# Designing a minibinder against a DegV family protein

The site on this DegV family protein from Mycoplasmopsis felis poses a problem of mixed chemistry. Leucines, isoleucines and phenylalanines lie among serines, threonines, a glutamate and the backbone of a loop. A binder has to cover the greasy parts without leaving the polar groups short of hydrogen-bond partners.

Target sequence: MKNIAIVVDSSCGLTENQAKKLDLFYLPLMIEVDGKVYREGIDVSSENLFEVFTLKSSKATTSATPIGYASELFTELSKKYDYIVVFPISQYLSSQYKFLKTLEKDFDKLRIIESVNISFTILEQINRFKDIYSKTQDIQKAIDECSNEIMN

Starting minibinder, 69 residues: MSEEFESIDELEEEQKKALKEIIEEFKELKKKKGKDAEEELRLLMQYAFKFFSFTETLQIFSEALKEEQ

Predicted complex (target, then binder):
């Protein structure tokens, strides 16, 4: 069985600490409120958003994981794992997917999974990936089928 | 099977309704201000998280702020 690193970004709804408990690696999306930058799922989450974003706030934006952060993580994971499989936020909500997809050229072990937002959460897709891989030992089949909306 | 798909369609309609309510209430809270209005914002966030992810909720508020200039 190949050694697989599973990576999520903060859109999965987990904090970094929660992801660690599930043996998941983590890419924070970035949030900026009135010139201050926060790491989603690390500095701010659903539990403390009201402390950061208030009625006095005049501007808020979201952005992708910094390229240096992502590249550094993938470099370290490449040393220990046969594959790095990433489940990011939907490309319809962020440039994250397209940005990470371009990194596949630099990291031959890297596989970026396209999110299918309507039928499954990211965690459900990960569980399906793990289940298919465990039963078939076929990483490409697990990648191709973990996002299928039709369940047999 | 078909009944489950109809249920999913109803949830999408509830999300559309919730989106309008969240934006309208946020704009009203911006007018009120103060500690009571900040607590109402906190409750509005909890409501929004029932229908939208954290990132989506922040994007909803971001768009509402743009409309206020």
């Amino acid at each position: 069985m190949k050694n697989i690193a599973i990576v999520v970004d903060s859109s999965c709804g987990l904090t970094e600490n929660q992801a660690k408990k599930l043996d998941l690696f983590y890419l924070p999306l970035m949030i900026e409120v009135d010139g201050k930058v926060y790491r989603e799922g690390i500095d701010v989450s659903s539990e403390n958003l009201f402390e950061v974003f208030t009625l006095k706030s005049s501007k808020a934006t979201t952005s992708a994981t910094p390229i240096g952060y992502a590249s550094e993580l993938f470099t370290e994971l490449s040393k220990k794992y046969d594959y790095i499989v990433v489940f990011p936020i939907s490309q319809y909500l962020s440039s994250q997917y397209k940005f990470l997809k371009t990194l596949e050229k630099d990291f031959d072990k890297l596989r970026i999974i396209e999110s299918v937002n309507i039928s499954f959460t990211i965690l459900e897709q990960i569980n399906r990936f793990k289940d298919i891989y465990s039963k078939t030992q076929d990483i490409q089949k697990a990648i191709d089928e973990c996002s299928n909306e039709i369940m047999n | 099977m078909s009944e489950e798909f109809e249920s999913i369609d109803e949830l999408e309609e509830e999300q559309k309704k919730a989106l309008k309510e969240i934006i309208e209430e946020f704009k009203e809270l911006k007018k009120k201000k103060g500690k009571d209005a900040e607590e109402e914002l906190r409750l509005l966030m909890q409501y929004a998280f029932k229908f939208f992810s954290f990132t989506e909720t922040l994007q909803i508020f971001s768009e509402a702020l743009k409309e206020e200039q």

The starting design met the target with its second, third and fourth helices. Each trial added mutations to the best design so far, called the parent. All structures and changes in binding described here were computed, and none was measured.

Trial 1. With F54K, E56D and F61W, the binder was predicted to bind much more weakly. The variant could not be placed reliably on the target. In the parent, all on helix 4, F54 had nestled among target I31, V44, L49 and their polar neighbours, E56 had touched target L93, and F61 had met target F53. Putting a charge into the largely greasy surroundings of F54 was a plausible cause, though the mutations were not separated.

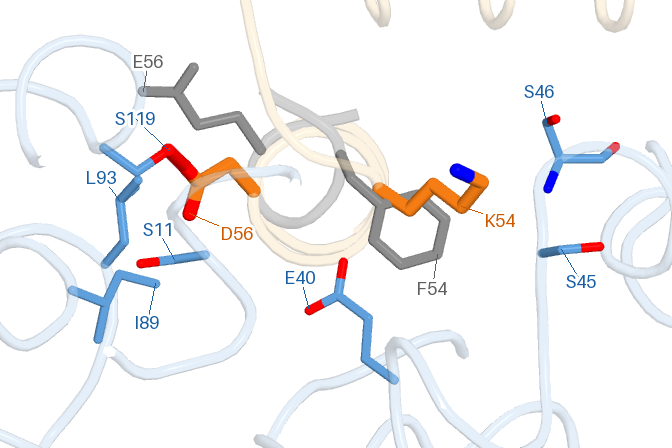
F54K and E56D near target E40, S45, S46 and L93, with old side chains gray, new ones orange and target residues blue. Dashes in these pictures mark polar contacts in a single prediction; the description keeps to bonds found in a majority of the models.

Trial 2. L29R, F49M and L65K gave much weaker predicted binding, and no dependable pose. The binder's L29 had leaned on target L55, F49 on target S46, and L65 on target F53 and K59. Swapping both leucines for positive charges probably spoiled their hydrophobic packing.

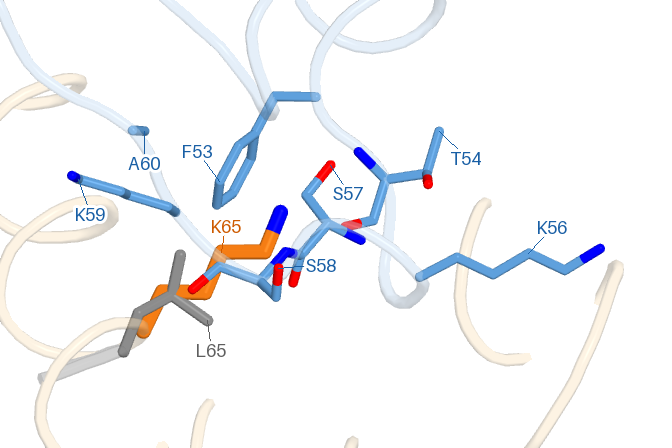
L65K near target F53 and K59, with the variant laid onto the parent's pose.

Trial 3. The variant carrying F26L and T55H was predicted to bind far more weakly. On helix 2, F26 had covered target F53 and L55, but leucine made no lasting contact, and nearby K30 lost its hydrogen bonds to the target loop's backbone. H55 kept the threonine's hydrogen bond to target E40, while trading target L29 and I89 for T62. The shorter side chain at 26 may have loosened the hold on the loop.

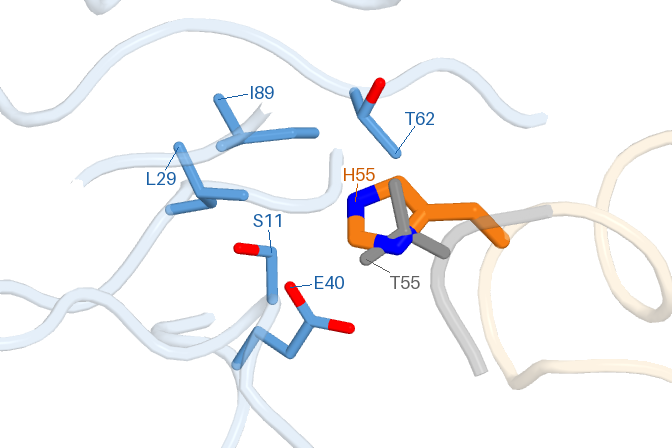
T55H among target L29, E40, T62 and I89.

Trial 4. A37Y, M45D and F61W together were predicted to weaken binding greatly, leaving no trustworthy model of the complex. A37 had only grazed target L55, but M45, on helix 3, had lain against target L49, F50 and F53. Aspartate is costly to bury in such a hydrophobic patch, although either new aromatic ring could also have interfered.

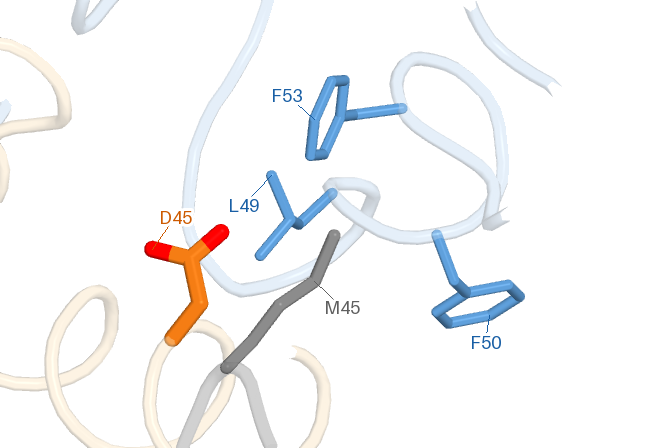
M45D beside target L49, F50 and F53.

Trial 5. Pairing T55H with S62G produced a binder predicted to bind more tightly, and it became the parent. H55 kept the threonine's contacts with target L29, I89 and E40, and added a hydrogen bond to target T62. Histidine's flat ring and polar nitrogens seem suited to this mixed surface. G62 gave up the serine's hydrogen bond to the backbone of target A60. The gain belonged to the pair, but it suggested that histidine was not the main problem in trial 3.

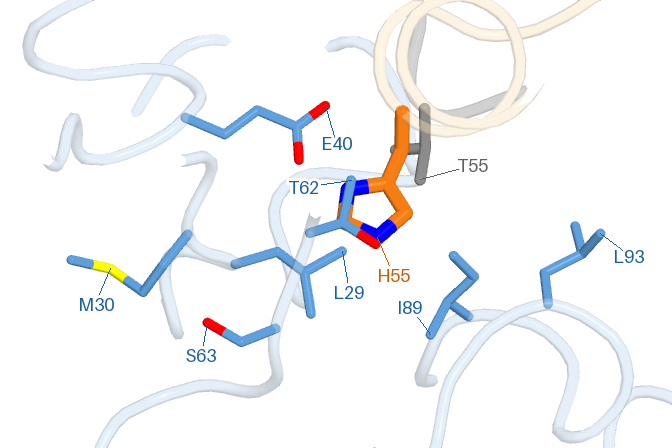
T55H with target L29, E40, T62 and I89 around it.

Trial 6. Predicted binding became much weaker with E38A and F61V. On helix 3, E38 had rested against target T54 and L55 and hydrogen-bonded to the L55 backbone, whereas alanine hardly reached the loop. V61 still met target F53, but the binder's M45 and L58 each lost some packing. Both mutations shortened side chains, probably leaving a looser fit.

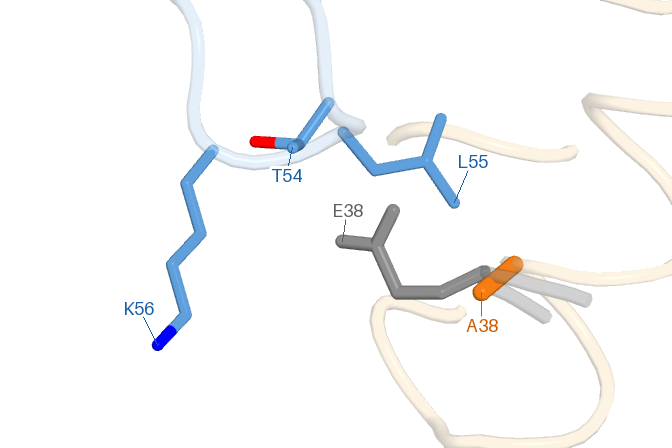
E38A next to target T54, L55 and K56.

Trial 7. F49R, F54K and L58F yielded a variant predicted to bind much more weakly. R49 let go of target S46, and K54 touched only that serine, abandoning the hydrophobic residues F54 had covered. F58 reached further than leucine, adding target V33, L49, F53 and T61, while H55 lost its hydrogen bond to target T62. The wider reach evidently could not offset the other changes.

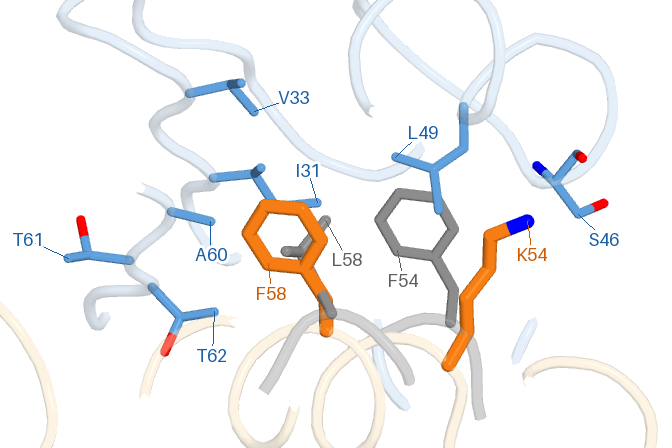
L58F and F54K near target I31, V33, S46, L49 and T62.

Trial 8. The combination of E12R, F26L and Q59R was predicted to bind far more weakly, with no credible pose. E12 sat in a loop without a regular target partner, while Q59, on helix 4, had hydrogen-bonded to target T62 and the backbone of L93. Arginine is longer and cannot accept hydrogen bonds as glutamine can, but F26L was again a suspect too.

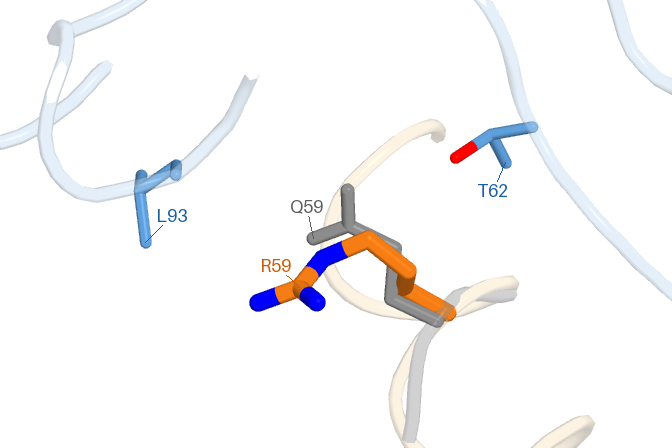
Q59R beside target T62 and L93.

Trial 9. F49Y and L65W led to much weaker predicted binding. Y49 met target S46 just as phenylalanine had. W65 kept the leucine's contacts with target F53 and S58, exchanged K59 for L55 and S57, and hydrogen-bonded to the S58 backbone. Meanwhile the binder's K30 lost its hydrogen bonds to that same loop, so the bulky indole may have gained its contacts at a neighbour's expense.

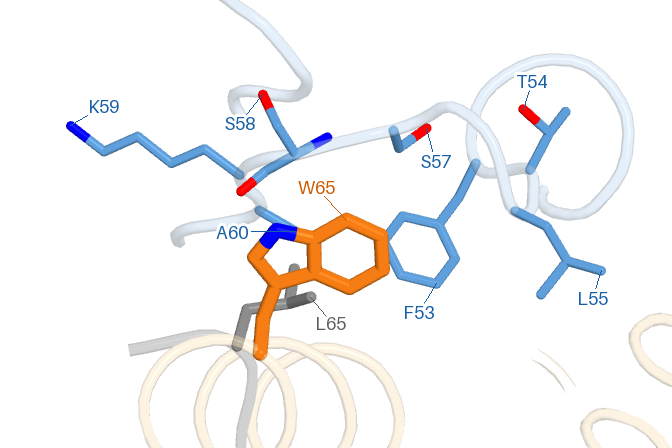
L65W against target F53, L55, S57 and S58.

Trial 10. With D36N, H55T and L58I, predicted binding was about the same, and the parent was kept. Position 36 stayed out of the interface. T55 lost the hydrogen bond to target T62 but kept the one to E40, and I58 exchanged target A60 for L49. Either these changes were all mild or they cancelled, so histidine was not essential at 55.

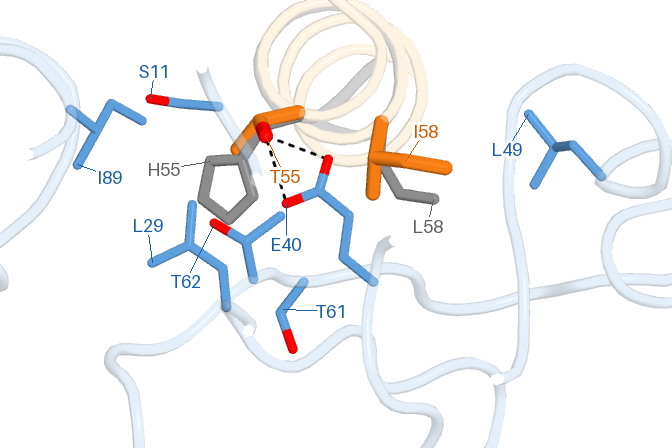
H55T and L58I near target L29, E40, L49, T62 and I89.

Trial 11. Q15P and Q59F made a binder that was predicted to bind more weakly. P15, on helix 2, only brushed target I118. F59 lay against target T62 and L93 but could not make the glutamine's hydrogen bonds, and H55 also lost its bond to T62. New packing elsewhere did not compensate. The missing polar contacts offered one explanation, and proline's tendency to disturb helices another.

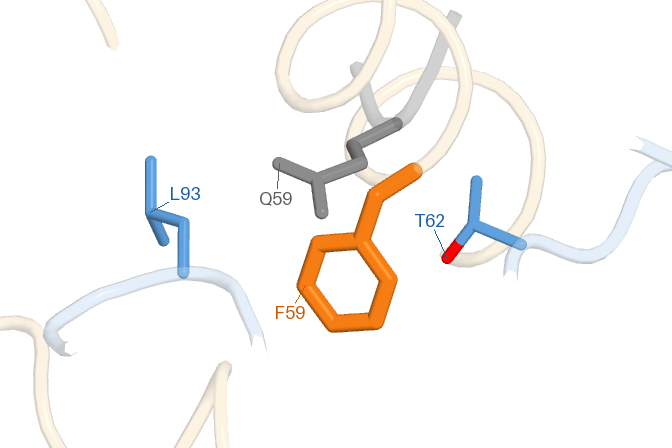
Q59F next to target T62 and L93.

Trial 12. Weaker binding was predicted for Q59T with F61I. Threonine preserved the hydrogen bond to target T62 but not the one to the L93 backbone, probably being too short. I61 still touched target F53, though the binder's M45 no longer did, and H55 again lost its bond to target T62. Either mutation could have been responsible.

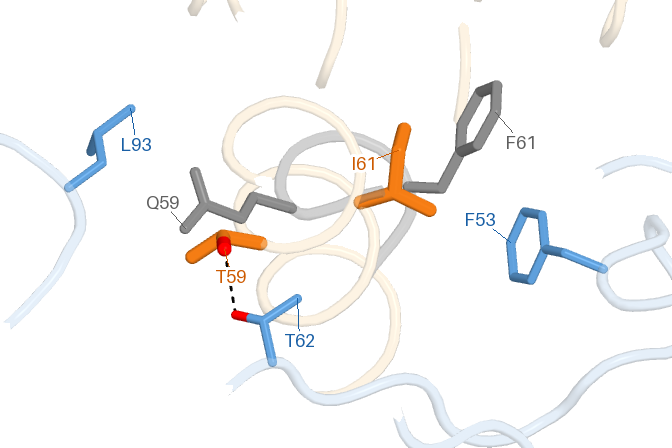
Q59T and F61I with target F53, T62 and L93.

Trial 13. Carrying K33G, F54L and L58I, the binder was predicted to bind more tightly, and all three mutations passed into the new parent. L54 kept the phenylalanine's partners except target S46. I58 added target L49 to I31, A60 and T62, and the binder's F49 also reached target L49. Position 33, in a loop, skimmed target L55 before and after. Aliphatic side chains may have fitted more snugly around target L49, though glycine could also have eased the binder's turn.

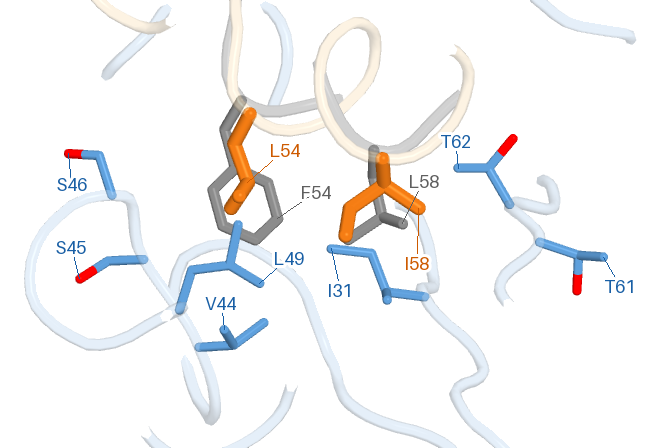
F54L and L58I among target I31, V44, L49 and T62.

Trial 14. R42M and L65W were predicted to make binding much weaker. On helix 3, M42 rested on target F50 as arginine had. W65, however, retained only target S58, losing the leucine's contacts with F53 and K59. This pointed to a poor fit for tryptophan, although removing the charge at 42 may also have mattered.

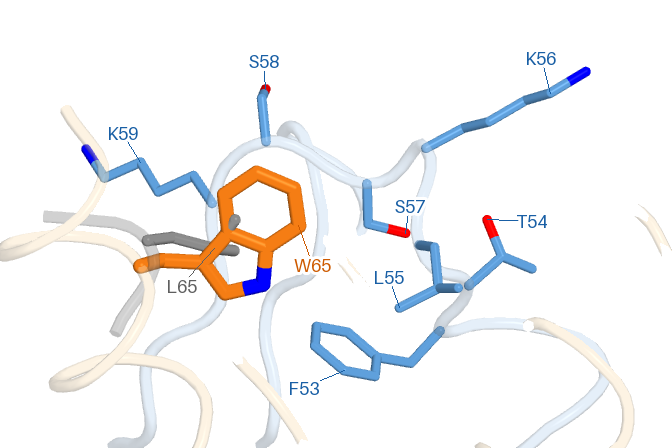
L65W near target F53, S58 and K59.

Trial 15. R42K and T57V left predicted binding essentially unchanged, so the parent stayed. Lysine, another long, positive side chain, took over the contact with target F50. On helix 4, valine resembled the threonine in shape and likewise scarcely met target L49.

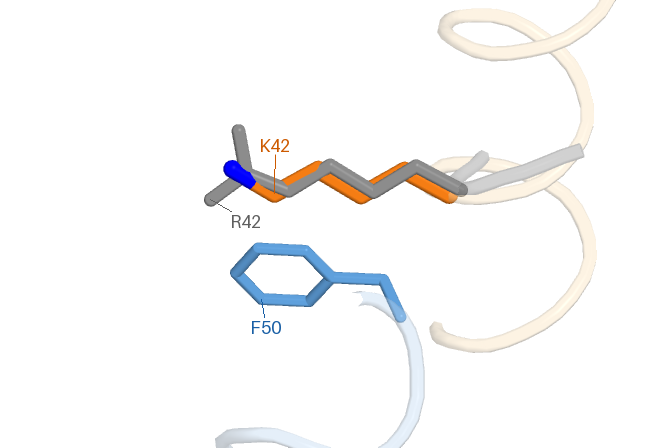
R42K against target F50.

Trial 16. The L41N and L65W variant was predicted to bind far more weakly. On helix 3, L41 had covered target T54 and L55, while the polar asparagine reached only L55. W65 hydrogen-bonded to the target S58 backbone but again lost F53 and K59. Tryptophan here had now accompanied a large loss with three different partners, which made it a likely cause.

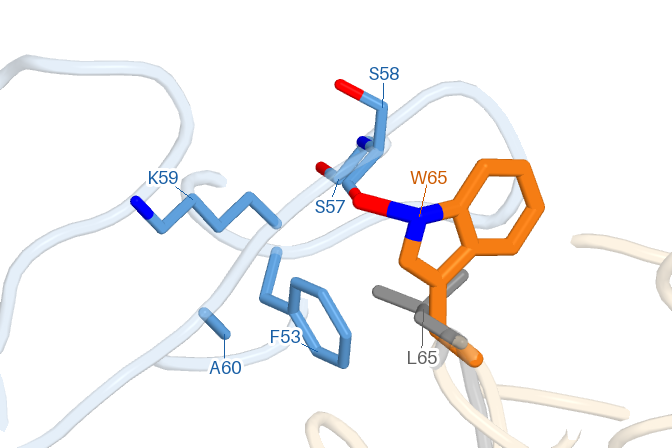
L65W alongside target F53, S57, S58 and K59.

Trial 17. For F26Y with F61Q, the prediction was much weaker binding and no reliable placement. Both phenylalanines had pressed against target F53, and F26 against target L55 too. Adding a hydroxyl to one and replacing the other with an amide probably made this hydrophobic cluster too polar.

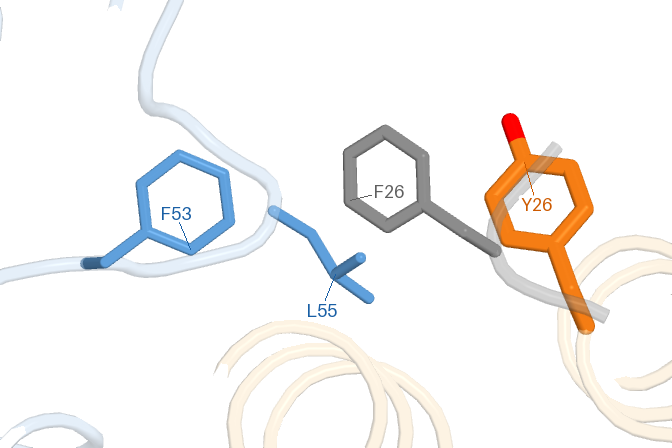
F26Y near target F53 and L55, with the variant laid onto the parent's pose.

Trial 18. E38N, F49L and E56Y gave a design predicted to bind more weakly. N38 lost the glutamate's hydrogen bond to target L55 and was left at the fringe of the loop. Leucine at binder position 49 kept target S46 but lost target L49, while Y56 touched target L93 as before. Asparagine can form hydrogen bonds, but it appeared too short for this one.

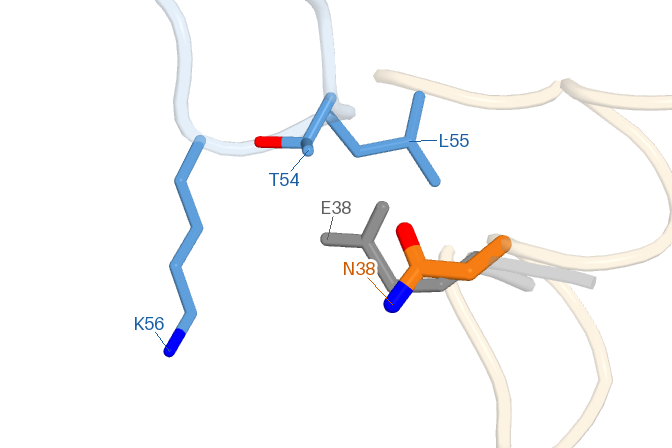
E38N beside target T54, L55 and K56.

Trial 19. With A37S, E38M and M45F, binding was predicted to be weaker. S37 remained marginal to target L55, and F45 kept the methionine's contacts with target L49, F50 and F53. M38 left the loop and its hydrogen bond, merely grazing target F50. That was the clearest loss, suggesting that length without a polar tip was not enough at 38.

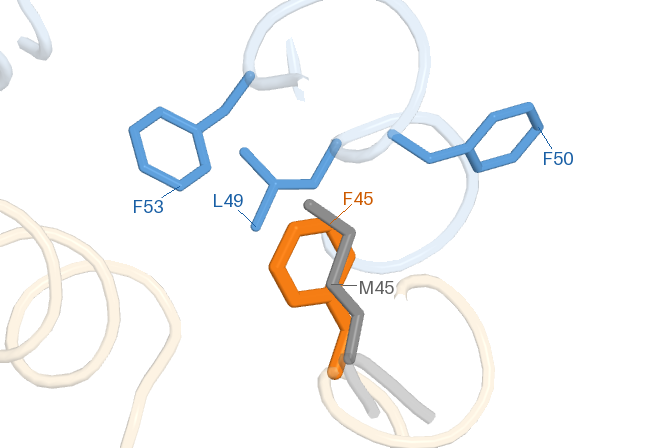
M45F against target L49, F50 and F53.

The best design came from trial 13 and carried K33G, F54L, T55H, L58I and S62G. It had a confidently modelled interface and was predicted to bind much more tightly than the start.

Final sequence: MSEEFESIDELEEEQKKALKEIIEEFKELKKKGGKDAEEELRLLMQYAFKFFSLHETIQIFGEALKEEQ

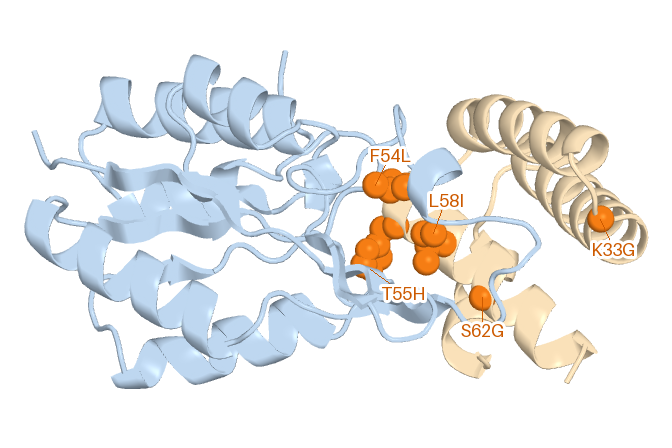
The final complex, with the target pale blue, the binder pale orange and side chains that differ from the start as orange spheres.

Because mutations always came in groups, what this target wants at any one position remains an inference. The predictions favor hydrophobic cover for target F53 and its neighbours, from binder F26, L29, L41, M45, F61 and L65. They favor leucine at 54 with isoleucine at 58 against target I31 and L49, supported by binder F49.

The polar groups appear to need partners of the right reach: binder K30 and E38 for the loop backbone around target L55, Q59 for target T62 and L93, and histidine or threonine at 55 for target E40. Arginine or lysine served at 42, and glycine was accommodated at 33 and 62.

The predictions argue against charges at binder positions 29, 45, 54 and 65, tryptophan at 65, replacing the phenylalanines at 26 and 61, and giving up the hydrogen bonds of 38 and 59. They favor side chains that fit while preserving their neighbours' contacts over bulkier ones that simply touch more of the target.